# Tuning a nanobody against a Listeria heavy metal-associated domain

The target, a heavy metal-associated domain-containing protein from Listeria monocytogenes: MAEKTVYRVDGLSCTNCAGKFEKNVKQLPGVTSATVNFGASRISVEGQTTIEELEEAGAFENLIIRDDQEND

The starting binder, a 124-residue nanobody: QVQLVESGGGLVQAGGSLRLSCAASRRSSSRYNMAWFRQAPGKEREFVAKIDSSGGSTTYGDSVKGRFTISRDNAEYLVYLQMDSLKPEDTAVYYCAANLLKNAGPSAEDWRYWGQGTQVTVSS

This is the structural model for those sequences.
Amino acid sequence: MAEKTVYRVDGLSCTNCAGKFEKNVKQLPGVTSATVNFGASRISVEGQTTIEELEEAGAFENLIIRDDQEND
Amino acid sequence: QVQLVESGGGLVQAGGSLRLSCAASRRSSSRYNMAWFRQAPGKEREFVAKIDSSGGSTTYGDSVKGRFTISRDNAEYLVYLQMDSLKPEDTAVYYCAANLLKNAGPSAEDWRYWGQGTQVTVSS
Repeated sequence: MAEKTVYRVDGLSCTNCAGKFEKNVKQLPGVTSATVNFGASRISVEGQTTIEELEEAGAFENLIIRDDQEND
Repeated sequence: QVQLVESGGGLVQAGGSLRLSCAASRRSSSRYNMAWFRQAPGKEREFVAKIDSSGGSTTYGDSVKGRFTISRDNAEYLVYLQMDSLKPEDTAVYYCAANLLKNAGPSAEDWRYWGQGTQVTVSS
């Protein structure tokens, strides 16, 4: 089974931007599914990816992607 | 960030052949979908061909289908456009483009990284 990983997403300014980011992440190599939680500023990703590639998917809005397991 | 450099352009007679190359600046570029576009003077940029990151899926513009072949060498971070049976109408600046997302299509706005272009001139 592909592992589900949650990342923090800084810079999501609106629901349209969140939707575009989610759509872009679904199109990354190795990603089987993705779900943005706009209210929590999080994205859940199934498959294999990297923070660098997630940031490329969010580059249209200069999104910053962080590991959710890091302490706030 | 990926930087792309095209080469191999030049002057060729109609019916001739030419191979263009596109060199990518990063080893991670093997994960990118790659494309060729062209632009003739006074015309809009036209989609020529694309190839997915695996090299297994190729798509061609109607005007070049059957004459041009896109291929890639991921070990050398190179993408090629083999152009056969060239016509004067193929005269244009040819651009290499890259995008990480699988859904990049024939629209130029889908492609994030671009080279500076190489001139191909086909004389009659």

The site combined two helical stretches of the target, one carrying N24 and Q27 and the other the acidic E52, E53 and E56, with a loop containing L28 and P29. The nanobody's CDR3 lay across Q27, L28 and P29, while charged and polar side chains from CDR1 and CDR3 met the glutamates. Numbering is sequential along each chain, rather than by an antibody scheme.

All structures and binding outcomes here were computed, not measured in the lab. Each trial changed binder residues in the reference, meaning the best design up to that point.

## CDR3 along Q27 and L28

Trial 1 combined L101→F and K102→L. L101 had packed against the target's N24, Q27 and L28, while K102 lay against Q27 and shared a backbone-to-backbone hydrogen bond with it. Predicted binding was much weaker. The variant could not be placed reliably on the target, so there were no new contacts to explain the result.

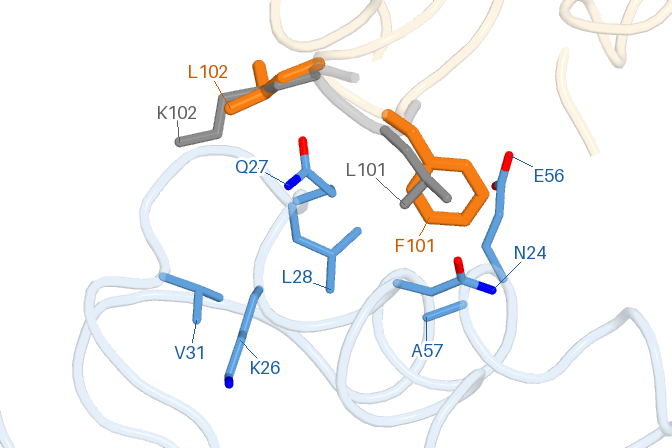
L101→F and K102→L near target N24, Q27 and L28, with old side chains in gray, new ones in orange and target residues in blue. Only one of the repeated predictions is pictured each time, with dashes for its possible hydrogen bonds; some don't hold up in repeat predictions, and the text doesn't count them.

Trial 2 made R31→T, L100→S, K102→L and N103→L. R31 had a salt bridge to the target's E53 and both touched and hydrogen-bonded to P29. L100 rested on L28, P29, E53 and E56, and K102 and N103 on Q27. The result was a large predicted loss, with no dependable pose. Removing a charge pair and a central hydrophobic side chain together may have been too costly.

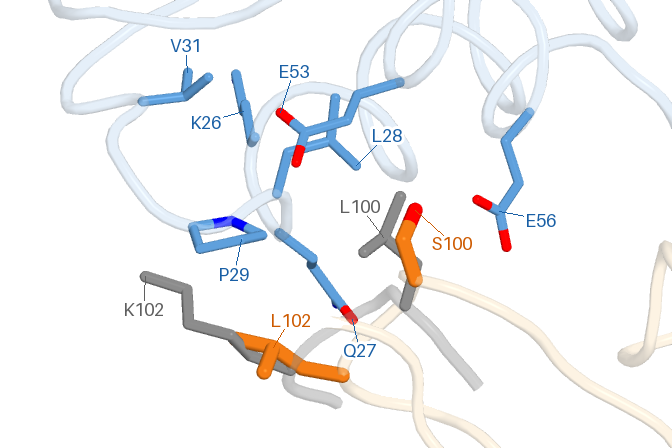
L100→S and K102→L beside target Q27, L28, P29, E53 and E56.

In trial 3, Y32→F, L100→D and K102→R altered a hydrogen bond donor to the target's E56, the central leucine and the lysine on Q27. The variant ranked far lower, and its placement was uncertain. Aspartate at 100 is a plausible culprit, since it would put negative charge between a hydrophobic patch and two glutamates.

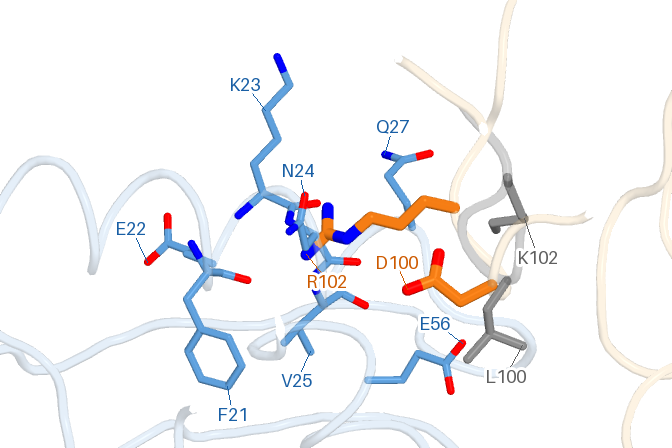
L100→D and K102→R overlaid on the reference pose, with target N24, Q27 and E56.

Trial 4 brought together Y32→Q, L100→D, N103→G and R112→K. Y32, L100 and R112 had all touched the target's E56, the arginine through a salt bridge, and N103 had touched Q27. The predicted effect was strongly negative, and no convincing complex formed. Disturbing three partners of E56 at once could account for that.

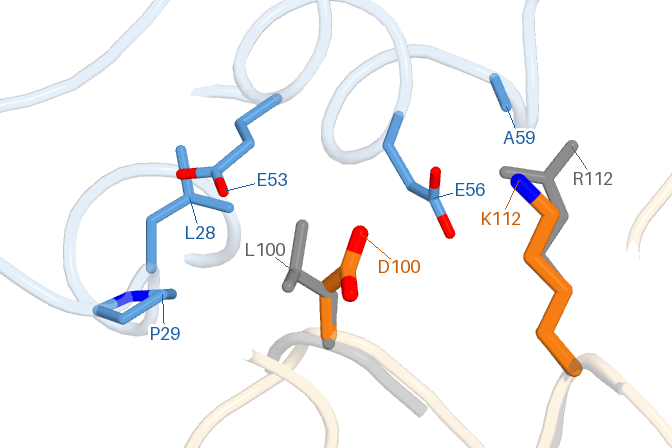
L100→D and R112→K overlaid on the reference pose, near target L28, P29, E53 and E56.

Trial 5 tried L101→T and N103→I, both at residues that packed against the target's Q27. Predicted binding was sharply reduced, again without a trustworthy pose. Threonine may be too short and polar to cover N24 and L28 as leucine had, though its effect was not separated from that of I103.

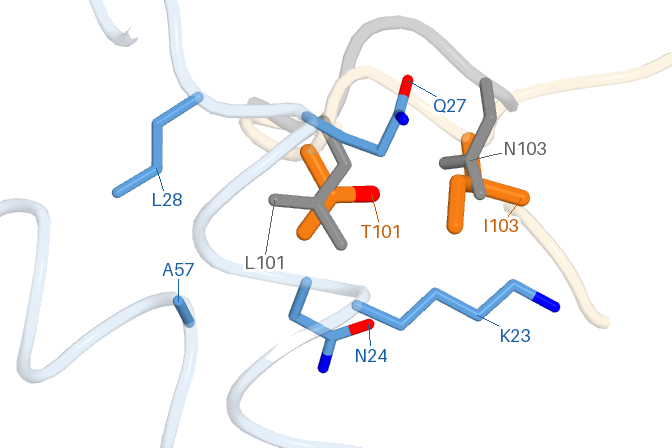
L101→T and N103→I overlaid on the reference pose, with target N24, Q27 and L28.

## CDR2 and the surface around P29

Trial 6 made S53→W and S54→T in CDR2, where neither serine had a consistent target contact, along with L100→I and L101→F at the two leucines covering the target's L28. This gave a predicted gain, and all four changes entered the reference.

W53 now packed on the target's P29, while T54 made no lasting contact. I100 kept the leucine's partners, F101 additionally reached A57, and R31 gained a hydrogen bond to the backbone of Q48. Broader nonpolar coverage probably helped, as aromatic rings sit well against proline and small hydrophobic patches. F101 had also appeared in trial 1, which casts suspicion on K102→L there.

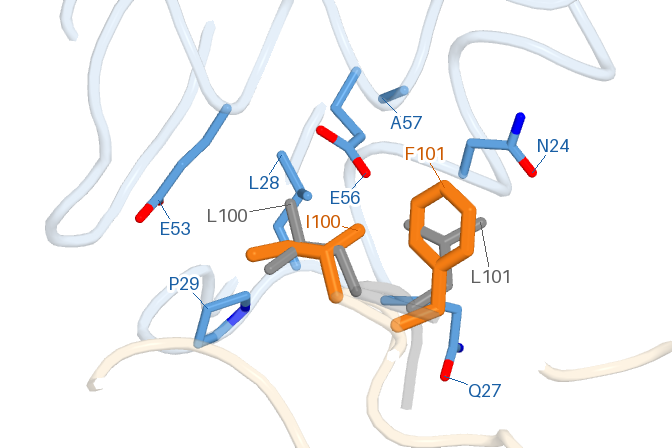
L100→I and L101→F against target N24, Q27, L28, P29 and A57.

Trial 7 paired S28→T, at a CDR1 serine that only grazed the target's E52, with K102→D, at the lysine on Q27. The variant ranked much lower and had no reliable pose. Reversing a positive charge might be unfavorable against this acidic target, but the two changes were not tested apart.

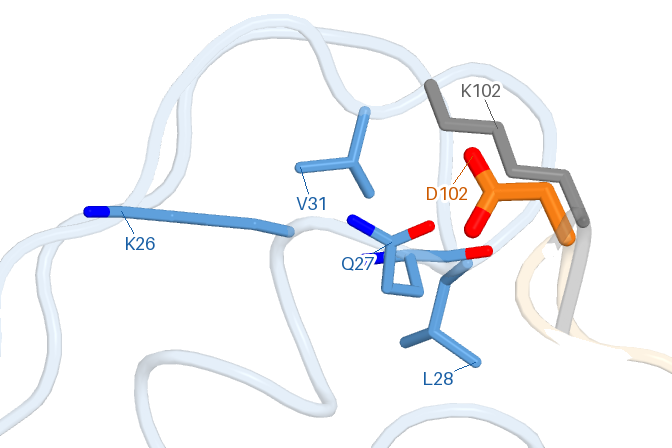
K102→D overlaid on the reference pose, beside target K26, Q27, L28 and V31.

Trial 8 made the reversions W53→S and I100→L, at the tryptophan on the target's P29 and the isoleucine spanning L28, P29, E53 and E56. Predicted binding was weaker. S53 no longer reached P29, and R31 lost its bond to Q48, although L100 touched the same residues as isoleucine. W53, I100 or both therefore contributed, with the tryptophan's extra packing the more visible explanation.

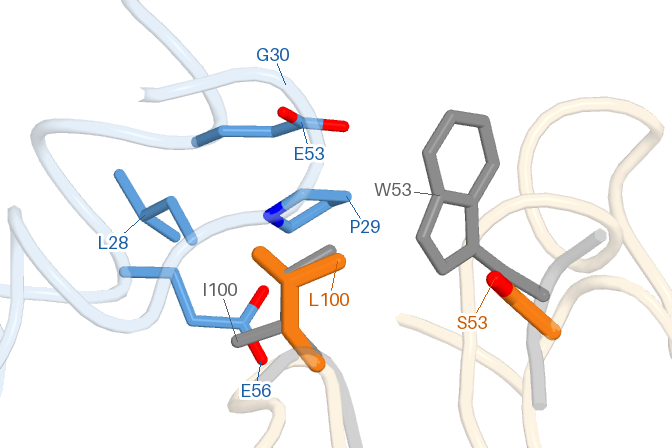
I100→L and W53→S around target L28, P29, E53 and E56.

## CDR1 and CDR3 at the edges of the site

Trial 9 combined Y32→F, at the tyrosine hydrogen-bonded to the target's E56, with G56→R, at a CDR2 glycine that had no regular target contact. Predicted binding was improved, and both changes were carried forward.

F32 still packed on E56, without the hydrogen bond. Elsewhere, S28 gained a hydrogen bond to the target's E52, and K102 gained one to the backbone of V31. The binder's R56 made no persistent contact, so any benefit from it was presumably indirect, perhaps through long-range attraction to the acidic target.

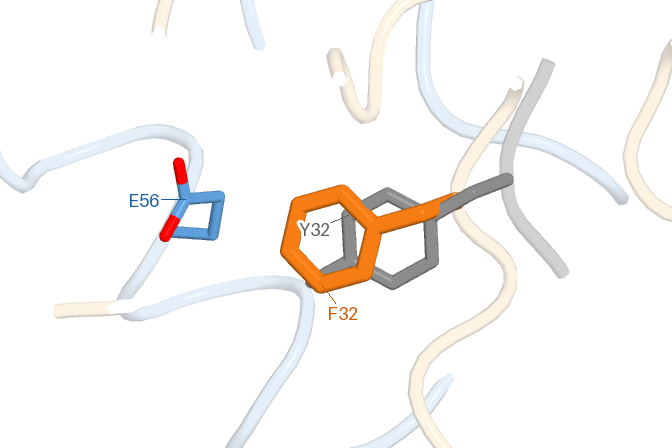
Y32→F next to target E56.

Trial 10 made R26→K, R31→K, F101→H and K102→S. The arginines had formed salt bridges with the target's E52 and E53, and R31 also bonded to the backbones of P29 and Q48. F101 covered N24, Q27, L28 and A57, and K102 held Q27 and V31. A large predicted loss followed, with no credible placement. Lysine keeps arginine's charge but cannot spread hydrogen bonds as widely, which is one possible cause among several.

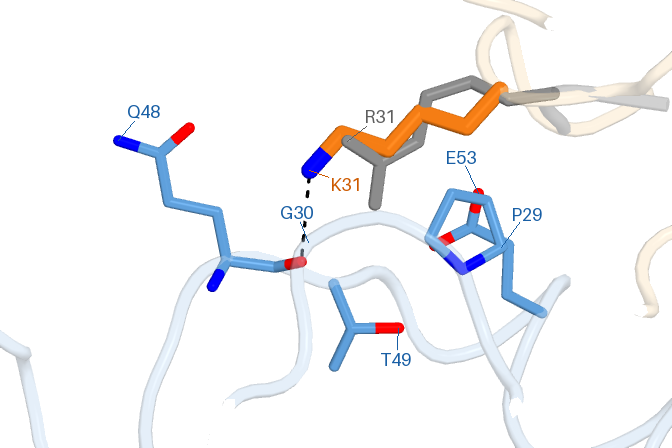
R31→K near target P29, Q48 and E53.

In trial 11, S29→W replaced a serine that hydrogen-bonded to the target's E52 through both backbone and side chain, and N103→R replaced the asparagine on Q27. The predicted effect was negative. W29 made no stable contact, while R103 kept Q27 but came close to the target's K23. Repulsion there may have contributed, since even an acidic target has positive spots.

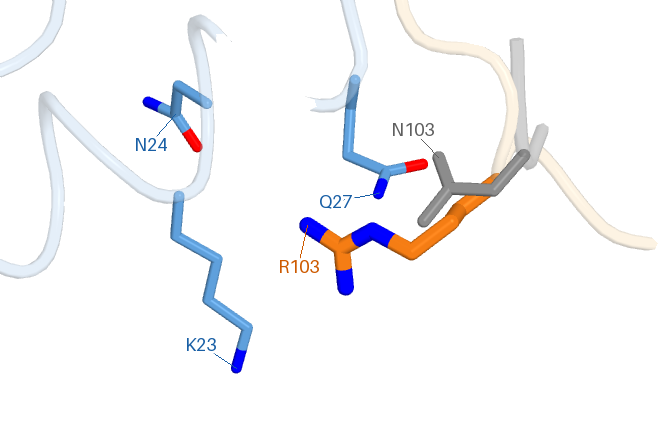
N103→R beside target K23, N24 and Q27.

Trial 12 tested S28→K and F101→Y, changing a hydrogen bond partner of the target's E52 and the ring over L28 and A57. Predicted binding was much weaker. K28 packed on E52 without forming a salt bridge. Y101 kept its packing and added a hydrogen bond to N24, and S30 gained one to E52, but N103 lost touch with Q27. The extra hydroxyl may have shifted CDR3, though these contacts do not readily explain so large a drop.

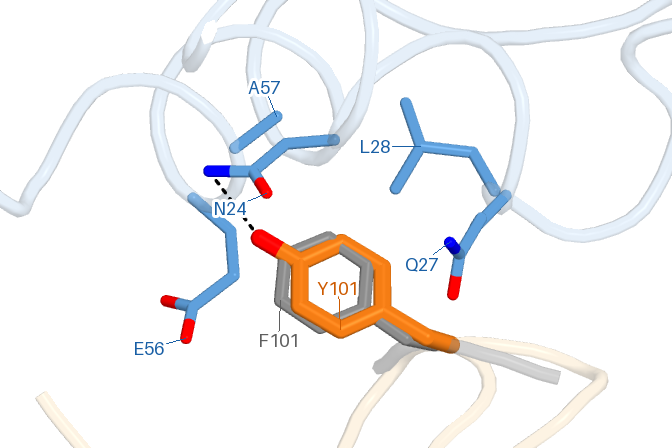
F101→Y among target N24, Q27, L28 and A57.

Trial 13 made S29→T, I100→V, F101→Y and R112→S. These residues had supplied hydrogen bonds to the target's E52, the packing around L28 and a salt bridge to E56. The design ranked far lower, with its position on the target unresolved. A smaller residue at 100 and the loss of a positive charge could both matter, and Y101 again accompanied a large predicted loss.

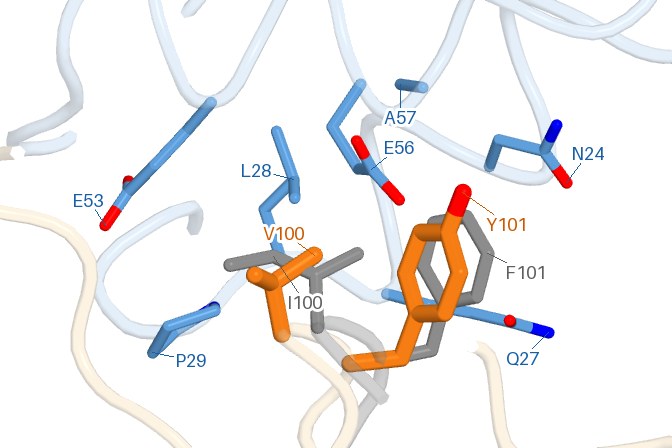
F101→Y and I100→V near target N24, Q27, L28, P29 and A57.

## The helix carrying E52 and E56

Trial 14 combined S29→K, F32→Y and N99→S. S29 had hydrogen-bonded to the target's E52, F32 had packed on E56, and N99 had no consistent contact. The outcome was a predicted gain, and this variant became the reference.

Y32 recovered its hydrogen bond to E56. K29 only brushed E52, but S30 now bonded to it, and S99 still made no regular contact. Tyrosine's hydroxyl suits a carboxylate and may have helped. However, the opposite swap was part of trial 9's predicted gain, so the accompanying changes may have mattered more.

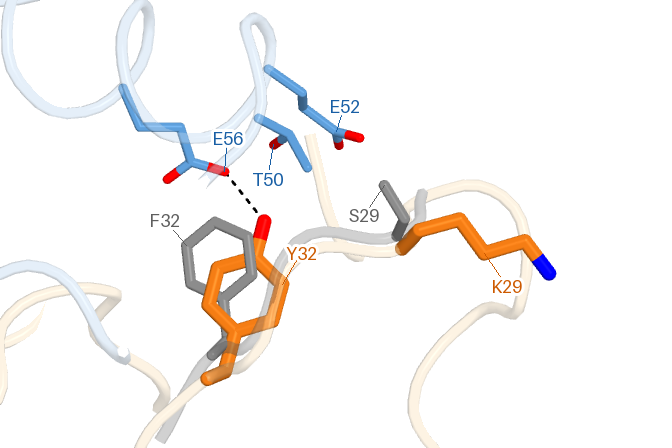
F32→Y and S29→K alongside target T50, E52 and E56.

Trial 15 made K29→S, Y32→H, S99→N and I100→L. K29 had skimmed the target's E52, Y32 had bonded to E56, S99 had no steady partner, and I100 had covered the center of the site. Predicted binding was greatly reduced. L100 retained its contacts, but S29, H32 and N99 had none that lasted. S28 and S30 lost their bonds to E52, and R31 lost its backbone bond to E53, suggesting that CDR1 had loosened from the helix.

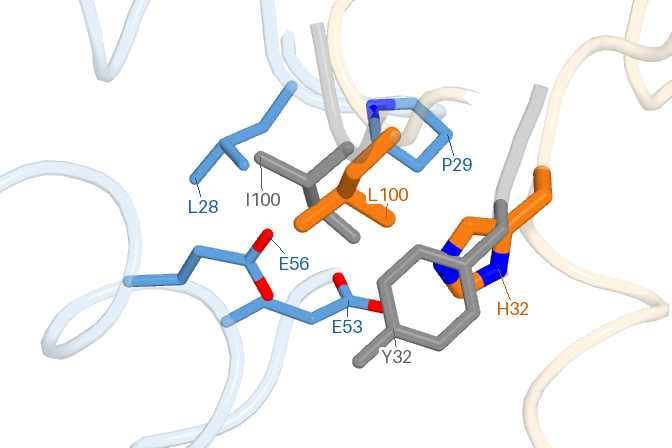
I100→L and Y32→H near target L28, P29, E53 and E56.

Trial 16 changed three neighbors with S30→R, R31→G and Y32→N. They had bonded to the target's E52, E53 and E56, respectively. The predicted effect was strongly negative, and no reliable complex emerged. Glycine would erase R31's salt bridge and its reach to P29 and Q48, which a new arginine next door apparently could not offset.

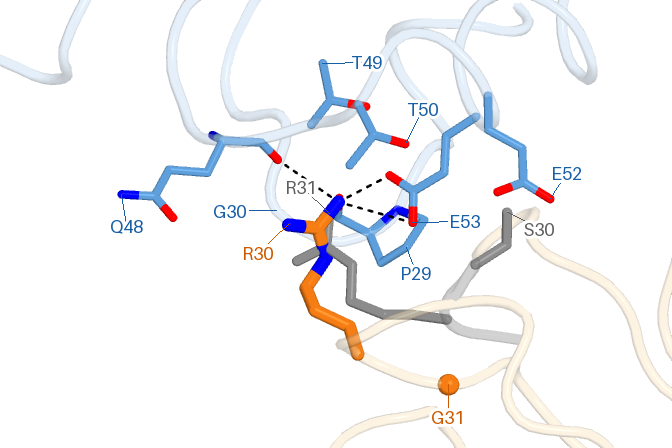
R31→G and S30→R beside target P29, Q48, E52 and E53.

Trial 17 paired K29→Y, at the lysine skimming the target's E52, with Y32→H, at the tyrosine on E56. It ranked lower. H32 hydrogen-bonded to E56 but did not pack against it, and Y29 found no steady partner. The bonds from S28 and S30 to E52, and from R31 to Q48, disappeared. As in trial 15, the smaller ring may have supported CDR1 less well.

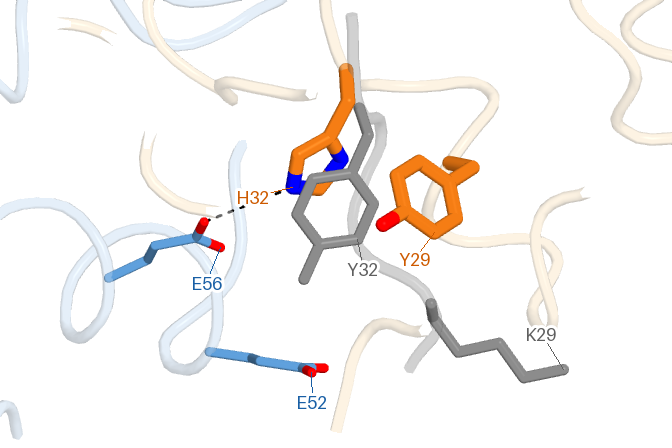
Y32→H and K29→Y with target E52 and E56.

Trial 18 made K102→F and Y113→F, at the lysine on the target's Q27 and a CDR3 tyrosine hydrogen-bonded to E56. This gave a large predicted loss. F102 preserved the backbone bond and packing with Q27, N103 gained a hydrogen bond to Q27, and R112 packed on E56. F113 still touched E56, but neither it nor Y32 hydrogen-bonded there. Losing both bonds, along with a positive charge, probably outweighed the additions.

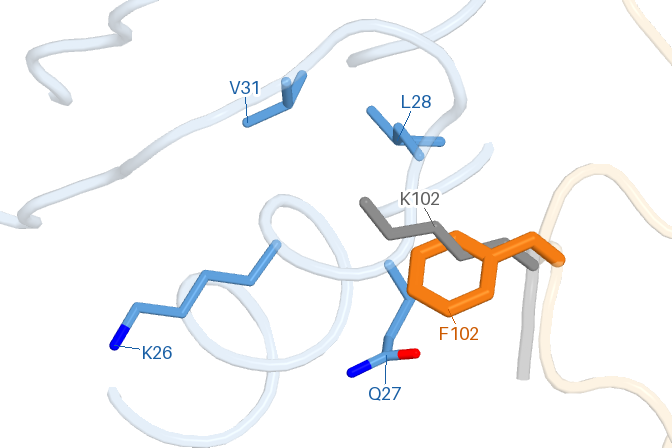
K102→F beside target K26, Q27, L28 and V31.

## What the target wants

The best design came from trial 14. It carried S29→K, S53→W, S54→T, G56→R, N99→S, L100→I and L101→F, and ranked far higher than the start, with a moderately confident predicted interface.

Its sequence: QVQLVESGGGLVQAGGSLRLSCAASRRSKSRYNMAWFRQAPGKEREFVAKIDWTGRSTTYGDSVKGRFTISRDNAEYLVYLQMDSLKPEDTAVYYCAASIFKNAGPSAEDWRYWGQGTQVTVSS

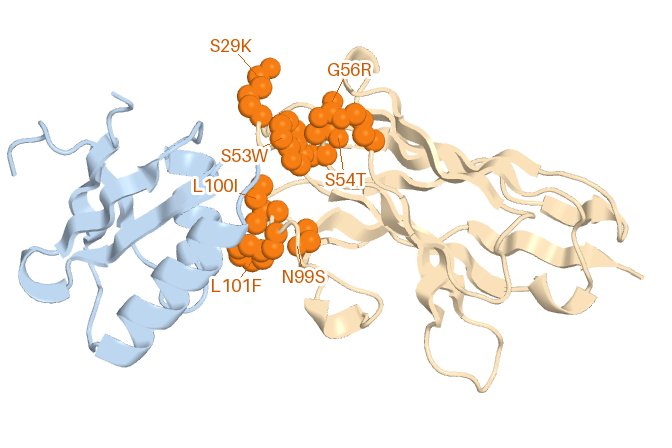
The whole final complex, with the target in pale blue, the binder in pale orange and side chains that differ from the start as orange spheres.

The predictions favor a hydrophobic center, with the binder's I100 over the target's L28 and P29, F101 reaching from N24 to A57, and W53 against P29. Around it, they favor hydrogen bond donors for the glutamates: S28 and S30 for E52, R31 for E53 and the nearby backbone, and Y32 and Y113 for E56. Phenylalanine was also tolerated at 32. Along Q27, they favor keeping K102 and N103, since every variant that replaced either ranked lower.

The predictions argue against small or acidic residues at 100, polar groups at 101, replacing R31, histidine at 32, and positive charge at 103 near the target's K23. Because every trial bundled changes, these preferences are inferences from combinations.